Nanobody replacements against a Vibrio breoganii helix-turn-helix regulator

A tryptophan on one of the target's helices was the landmark of this site, with nonpolar side chains and polar loop residues nearby. The target was a helix-turn-helix transcriptional regulator from Vibrio breoganii, possibly a single domain of it, and the binder was a 112-residue nanobody. All structures and binding outcomes here were computed, and none was measured.

Target sequence: MYVSIDTVAQQIDSSTPTIYRWIDNGTFISPIQFPGRTVRFDSNELDTYFEGLKEGRDVTELVRGIISARSSSTVDKG

Starting nanobody: EVQLVESGGGLVQAGGSLRLSCVASGIPISEIPMAWYRQPPGNERDWVATIVGSVTAIADSVKGRFTVSRDNAKNTLYLQMNSLEPEDTATYYCWDIDNRIWGQGTLVTVSS

In silico complex, binder last:
């Protein structure tokens, strides 16, 4: 399932500008690009992010791992 | 310039409570993903708690005894520590995850 940044901000009591800052700093996962200048978050990746937080994982490494998995899971070395 | 200053540590009897404070300056604390860590004497720094927006996480070793929260009006992160045990003796640090800044730490000593 795919959700907007506004939906994510509401769910965690944050704001869209704050989430963009976290994305820029590598402390939140980046959204996925869709056609028509649309961006969305994968709810499975959001679940992985928050579960990783609850396990005490390093946030920067958690984010990097989630983003890296996008390339590996689609076409590994294509 | 972002700075973090911890306070509230001290000597407390086992079973007692303390509330640690971490005052942030330079950025609103509501916009900072933050964590608490502790370093027992002679040991490595251990994760205690994280807060990202409204989402909180607590280490299993202290779950049910420690709570993380913040007061946006005072720009302060709190760690409420209840039912303290001698094993909780450590220097406690707050950590700004986004800017990668540590505070100076505050010592908590729990005596039997």
């Amino acid at each position: 399932m795919y959700v907007s940044i506004d939906t994510v901000a509401q769910q965690i009591d944050s704001s869209t500008p704050t989430i963009y800052r976290w994305i820029d700093n590598g402390t939140f996962i980046s959204p996925i690009q869709f056609p028509g200048r649309t961006v969305r978050f994968d709810s499975n990746e959001l679940d992985t992010y928050f579960e990783g937080l609850k396990e005490g994982r390093d946030v920067t490494e958690l984010v990097r791992g989630i983003i890296s998995a996008r390339s590996s899971s689609t076409v590994d070395k294509g | 310039e972002v700075q973090l200053v911890e306070s509230g540590g001290g000597l407390v009897q086992a079973g007692g409570s303390l509330r640690l404070s971490c005052v942030a300056s330079g950025i609103p604390i509501s916009e900072i993903p933050m964590a608490w860590y502790r370093q027992p004497p002679g040991n490595e720094r251990d994760w205690v708690a994280t807060i990202v927006g409204s989402v909180t996480a607590i280490a299993d070793s202290v779950k049910g005894r420690f709570t993380v929260s913040r007061d946006n009006a005072k720009n302060t992160l709190y760690l409420q520590m209840n039912s303290l045990e001698p094993e909780d003796t450590a220097t406690y640090y707050c950590w700004d995850i986004d800017n990668r800044i540590w505070g100076q730490g505050t010592l908590v000593t729990v005596s039997s």

Numbering ran sequentially along each chain and followed no antibody scheme. At the start, the binder's CDR1 met target R21 and the tryptophan, W22. CDR2 spanned target I12, D13, W22, F50, L53 and K54, while CDR3 reached target N25, T27, V59 and T60. Each step made one replacement in the binder and was compared with the incumbent, the best design up to that point.

Step 1. R100->K was made in CDR3, where the arginine hydrogen-bonded to target T60 and the backbone of target N25. Predicted affinity was essentially unchanged, and the incumbent stayed. Lysine kept the positive charge but only grazed those residues, which suggested that the arginine's hydrogen bonds had contributed little.

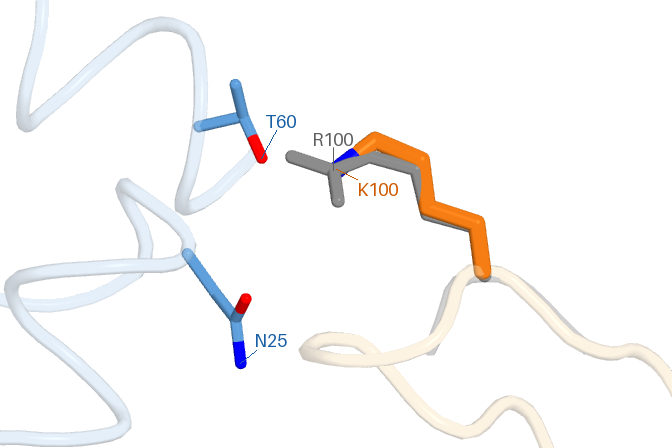
R100->K near target N25 and T60, with the old side chain in gray, the new one in orange and target residues in blue. Each close-up shows one of several predicted models, with close polar atoms joined by dashes; the description keeps to bonds found in a majority of the models.

Step 2. A57->S added a hydroxyl to a CDR2 alanine that rested against target K54. The replacement was predicted to destabilize the complex and was dropped. Serine hydrogen-bonded to the backbone of target L53 and K54, while binder R100 lost its bond to target N25. A hydroxyl must give up water to enter an interface, and the new bonds may not have repaid that cost.

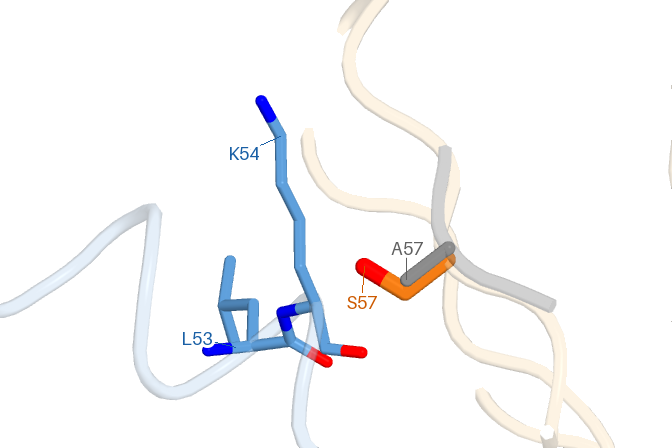
A57->S beside target L53 and K54.

Step 3. V55->F replaced a CDR2 valine that touched target I12 and F50. Affinity was expected to improve, and this design became the incumbent. Phenylalanine gave up I12 but lay against target F50, L53 and K54, and binder framework residue W47 gained contact with K54 too. The ring probably covered more of this helix's nonpolar surface, including the hydrocarbon stem of the lysine, than valine could.

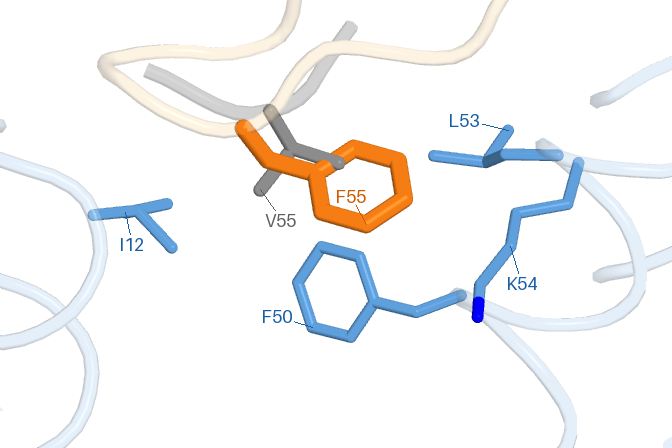
V55->F among target I12, F50, L53 and K54.

Step 4. F55->W enlarged the ring lying against target F50, L53 and K54. A large destabilization of the complex was predicted, so phenylalanine stayed. Tryptophan touched the same residues, while binder V52 lost contact with target L53. The bulkier indole may have displaced its surroundings, although the contacts alone did not account for so large a loss.

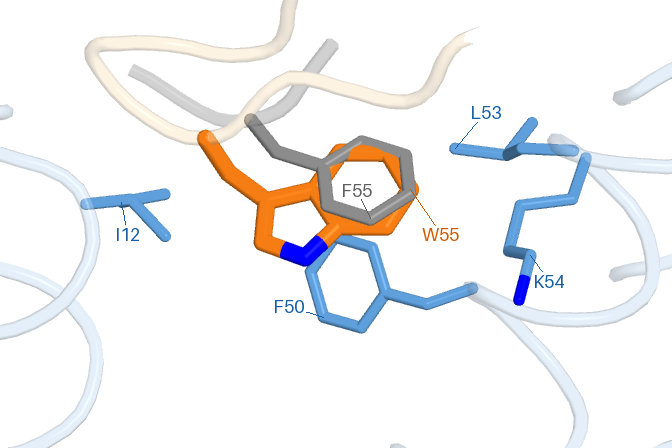
F55->W with target I12, F50, L53 and K54.

Step 5. V52->A shortened a CDR2 side chain that bridged target W22 and L53. This was expected to reduce affinity sharply and was not kept. Alanine still met W22 but fell short of L53. Removing the valine's methyl groups likely left nonpolar space unfilled beside the tryptophan.

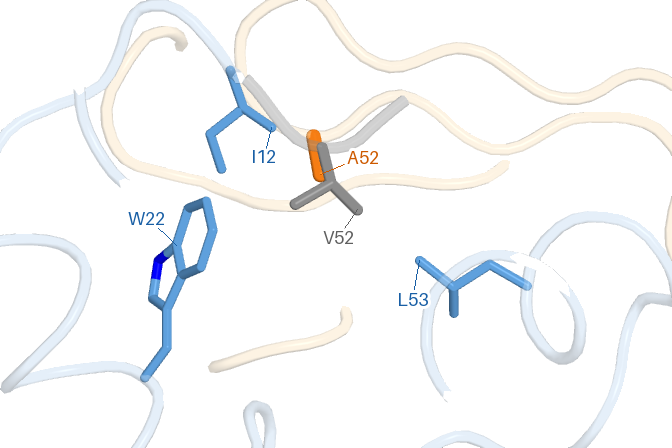
V52->A near target I12, W22 and L53.

Step 6. A57->G removed the methyl group that sat against target K54. The complex was predicted to be less stable, and alanine was retained. Glycine hardly reached the lysine, and it may also have loosened the binder's backbone. Together with the serine result, this suggested that a small nonpolar contact was useful here.

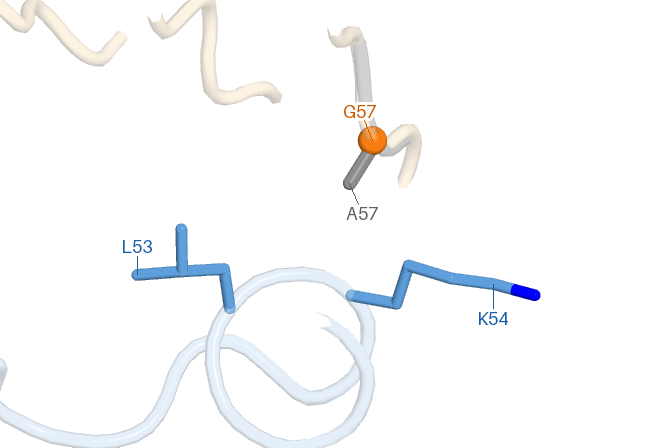
A57->G beside target L53 and K54.

Step 7. P33->M exchanged a CDR1 proline that leaned on target W22. It was predicted to stabilize the complex and was carried forward. Methionine kept W22 and extended to T27 and F28 in a target loop. Elsewhere, binder V52 lost target L53, and binder D98 lost its hydrogen bond and side-by-side contact with target N25. The reach of the long, flexible side chain apparently outweighed those losses.

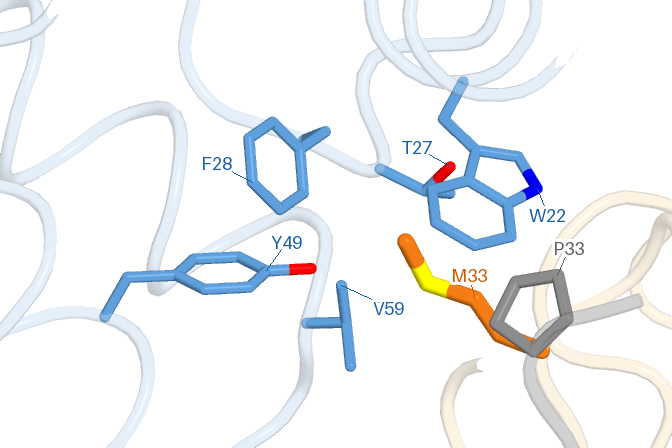
P33->M with target W22, T27, F28, Y49 and V59.

Step 8. R100->L altered a CDR3 arginine that by then only brushed target T60. Expected affinity stayed about level, leaving the incumbent in place. Leucine found no lasting partner on the target, and binder I97 lost a contact with target T27. With both lysine and leucine tolerated, position 100 seemed peripheral and its charge dispensable.

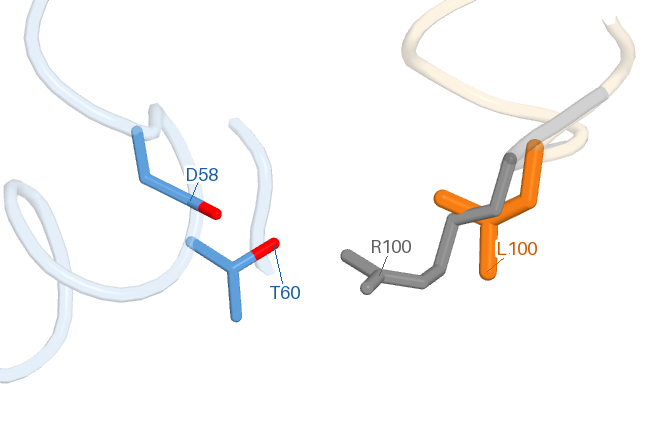
R100->L near target D58 and T60.

Step 9. S54->R replaced a CDR2 serine that hydrogen-bonded to the backbone of target I12 through both its own backbone and its hydroxyl. Lower affinity was expected, and serine was kept. Arginine preserved the backbone pairing, touched target I12 and D13, and bonded to the backbone of target Q10 and Q11. However, the hydroxyl's bond was gone, as was the contact of binder I97 with target T27. Bonds from a long, mobile side chain were probably a poor exchange for a short, well-placed one.

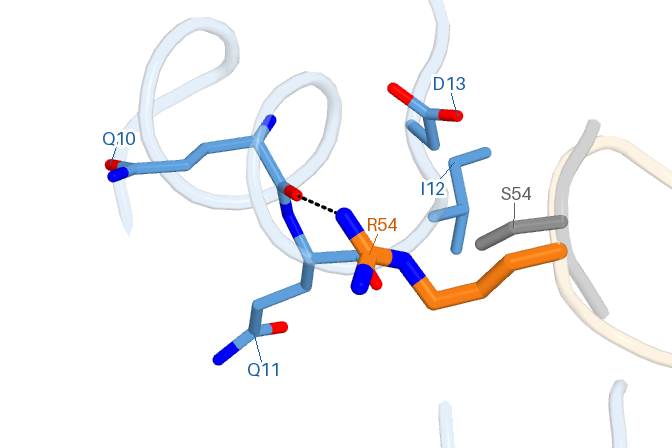
S54->R along target Q10, Q11, I12 and D13.

Step 10. F55->Y put a hydroxyl on the ring that contacted target F50, L53 and K54. The prediction was a destabilized complex, and the incumbent held. Tyrosine kept those contacts and hydrogen-bonded to the backbone of F50, and binder V52 regained target L53, so the contacts did not explain the decline. Both tyrosine and tryptophan were larger and more polar than phenylalanine, and either property may have been unwelcome.

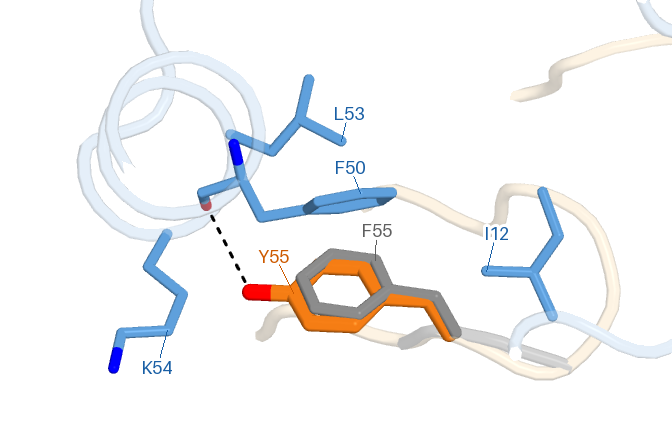
F55->Y among target I12, F50, L53 and K54.

Step 11. E31->D shortened a CDR1 glutamate whose contact in the incumbent was a hydrogen bond from its backbone to target W22. No appreciable change in affinity was expected, and glutamate remained. Aspartate kept that bond and made another through its backbone to target R21. Since the main chain supplied these interactions, side-chain length plausibly mattered little.

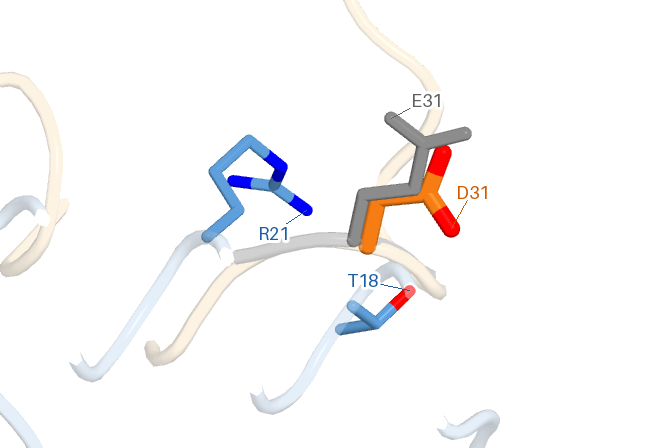
E31->D near target T18 and R21.

Step 12. V52->R introduced a long, charged side chain where the CDR2 valine lay against target W22. This was predicted to destabilize the complex severely and was discarded. The binder could not be placed reliably, so no new contacts could be assigned. Arginine was probably too large and polar for a spot that alanine had seemed to underfill.

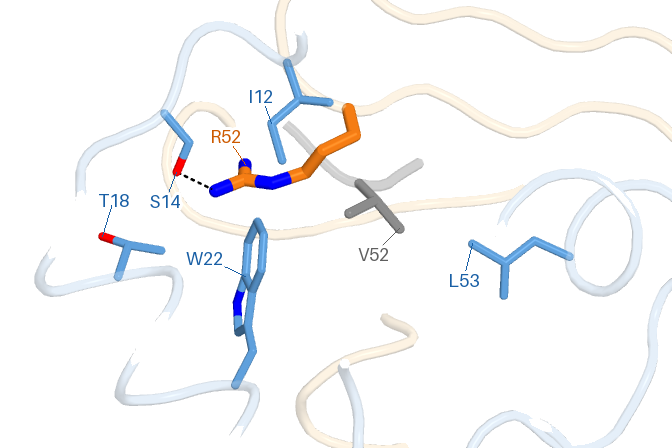
V52->R with target I12, S14, T18, W22 and L53.

Step 13. A57->V gave a branched side chain to the CDR2 position resting on target K54. A steep fall in affinity was expected, and the incumbent was unchanged. Valine touched target L53 as well as K54, but the added contact may have reflected crowding. Serine, glycine and valine had all fared worse than alanine, pointing to a space suited to a single methyl group.

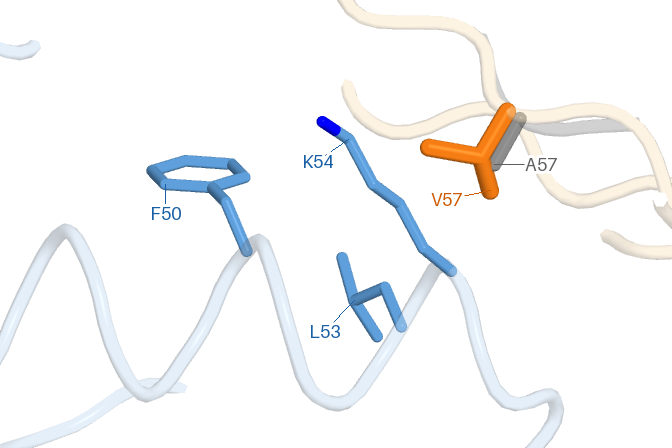
A57->V against target F50, L53 and K54.

Step 14. G53->V added a side chain to a CDR2 glycine that only skimmed target I12 and W22. The replacement was expected to reduce affinity and was set aside. Valine contacted target I12, D13, S14 and W22, while binder D98 lost its hydrogen bond to target T27. The added bulk may have shifted the binder, or the loop may have needed glycine's backbone freedom.

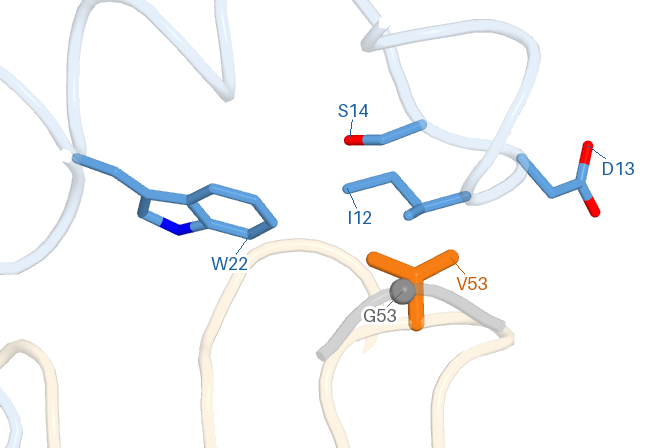
G53->V among target I12, D13, S14 and W22.

Step 15. M33->Q put a polar side chain of similar length in place of the CDR1 methionine touching target W22, T27 and F28. Predicted stability was comparable, and methionine stayed. Glutamine kept W22, lost F28, and hydrogen-bonded to target Y49 and to both the side chain and backbone of T27. Polar bonds appeared to compensate for lost nonpolar contact, so reach may have mattered more than chemistry.

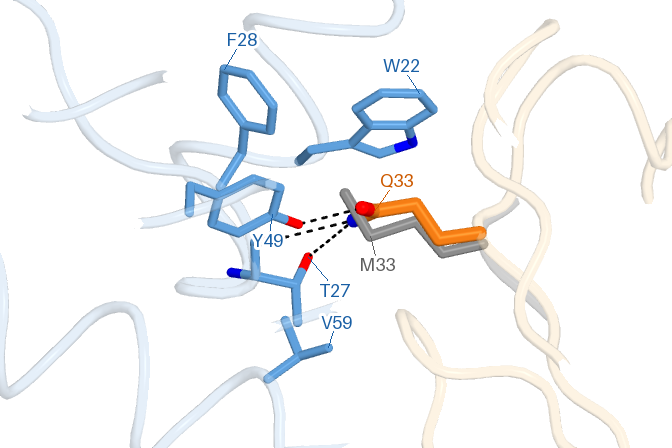
M33->Q with target W22, T27, F28, Y49 and V59.

Step 16. S54->Q lengthened the CDR2 residue whose hydroxyl and backbone both bonded to target I12. It was predicted to destabilize the complex, so the incumbent stood. Glutamine kept the backbone pairing and lay against target I12 and D13, but lacked the side-chain bond to I12. Arginine had lost the same bond, which supported a role for the serine hydroxyl.

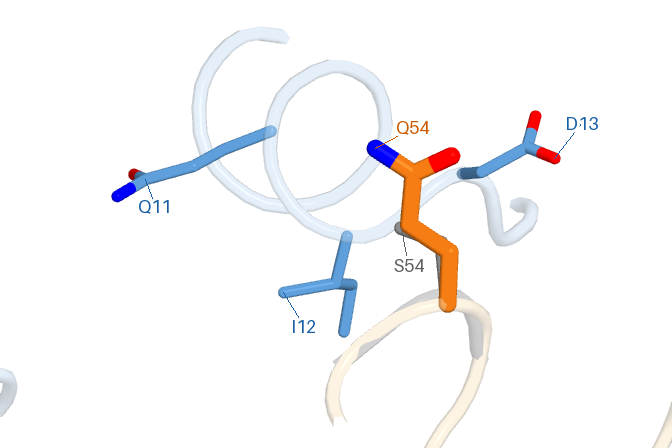
S54->Q along target Q11, I12 and D13.

Step 17. D98->N neutralized a CDR3 aspartate that hydrogen-bonded to target T27. Enhanced affinity was expected, and the design took over as incumbent. Asparagine kept the T27 bond and added one from its backbone to target N25, although binder I97 lost contact with T27. A neutral amide likely paid less than a carboxylate to leave water, while still satisfying the threonine.

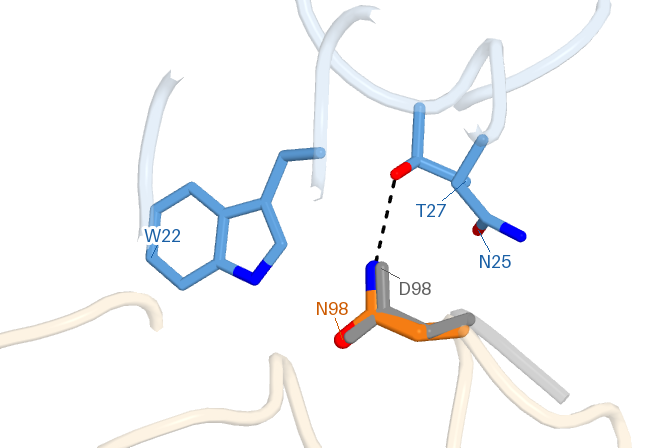
D98->N beside target W22, N25 and T27.

Step 18. N98->I placed a nonpolar side chain where the asparagine bonded to target N25 and T27. Affinity was expected to drop, and asparagine was retained. Isoleucine lay against target W22 and T27 but made neither hydrogen bond. This patch seemed to favor a polar partner, preferably an uncharged one.

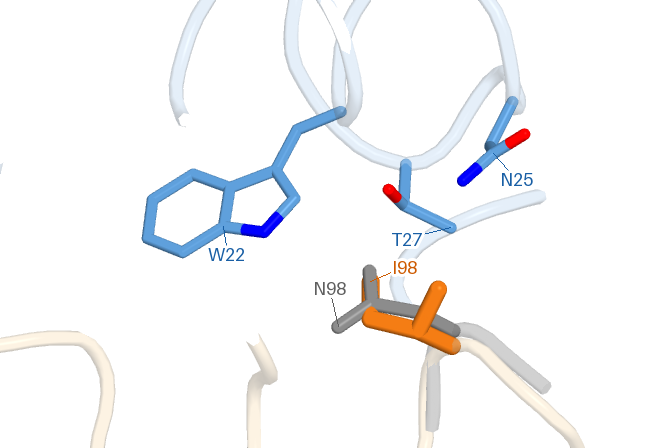
N98->I beside target W22, N25 and T27.

Step 19. S30->R changed a CDR1 serine that made only glancing contact with target T18. The predicted stability of the complex hardly moved, and the incumbent was kept. Arginine came no more firmly into contact with T18, probably because this position faced mostly solvent.

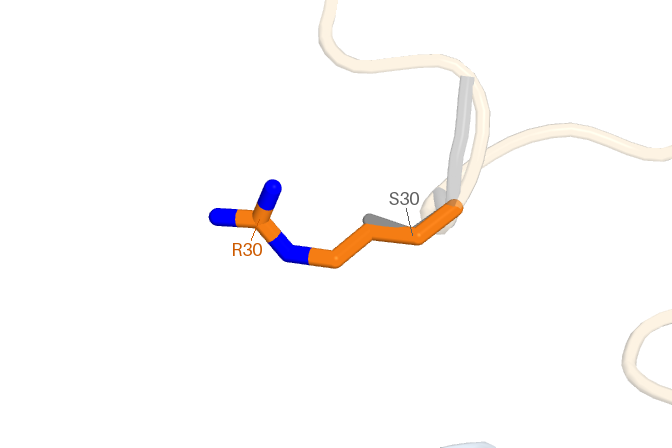
S30->R, with no target residue close enough to be drawn.

The best design overall was the one from step 17, carrying P33->M + V55->F + D98->N. It was predicted to form a much more stable complex than the starting nanobody, and its interface was modelled with confidence.

Final nanobody: EVQLVESGGGLVQAGGSLRLSCVASGIPISEIMMAWYRQPPGNERDWVATIVGSFTAIADSVKGRFTVSRDNAKNTLYLQMNSLEPEDTATYYCWDINNRIWGQGTLVTVSS

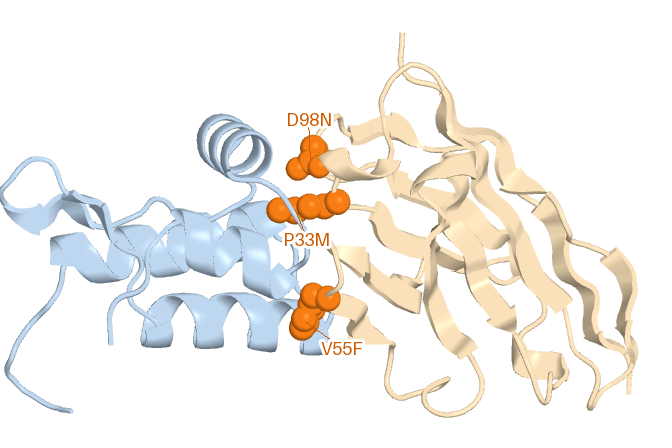
The whole final complex, with the target in pale blue, the binder in pale orange and side chains that differ from the start as orange spheres.

For this target, the predictions favored a closely fitted nonpolar center with well-placed hydrogen bonds around it. Target W22 was best met by a compact valine at binder position 52 and a long side chain at 33, methionine or glutamine, that reached on to target T27. The target helix bearing F50, L53 and K54 favored phenylalanine at binder 55 and alanine at 57. The backbone of target I12 favored serine at binder 54, next to glycine at 53, and target N25 and T27 favored a neutral amide at binder 98.

In the final model, binder E31 also formed a salt bridge with target R21, though aspartate had served about as well. Binder W47 lay against target K54, E55 and G56, and binder I97 against target V59, but neither was varied. Binder positions 30 and 100 tolerated the replacements tried.

The predictions argued against larger or more polar rings at binder 55, a smaller or a long charged side chain at 52, added bulk at 53 or 54, any of the tested departures from alanine at 57, and a nonpolar side chain at 98. Extra contacts often accompanied lower predicted affinity, so a good fit in size and polarity was the better guide.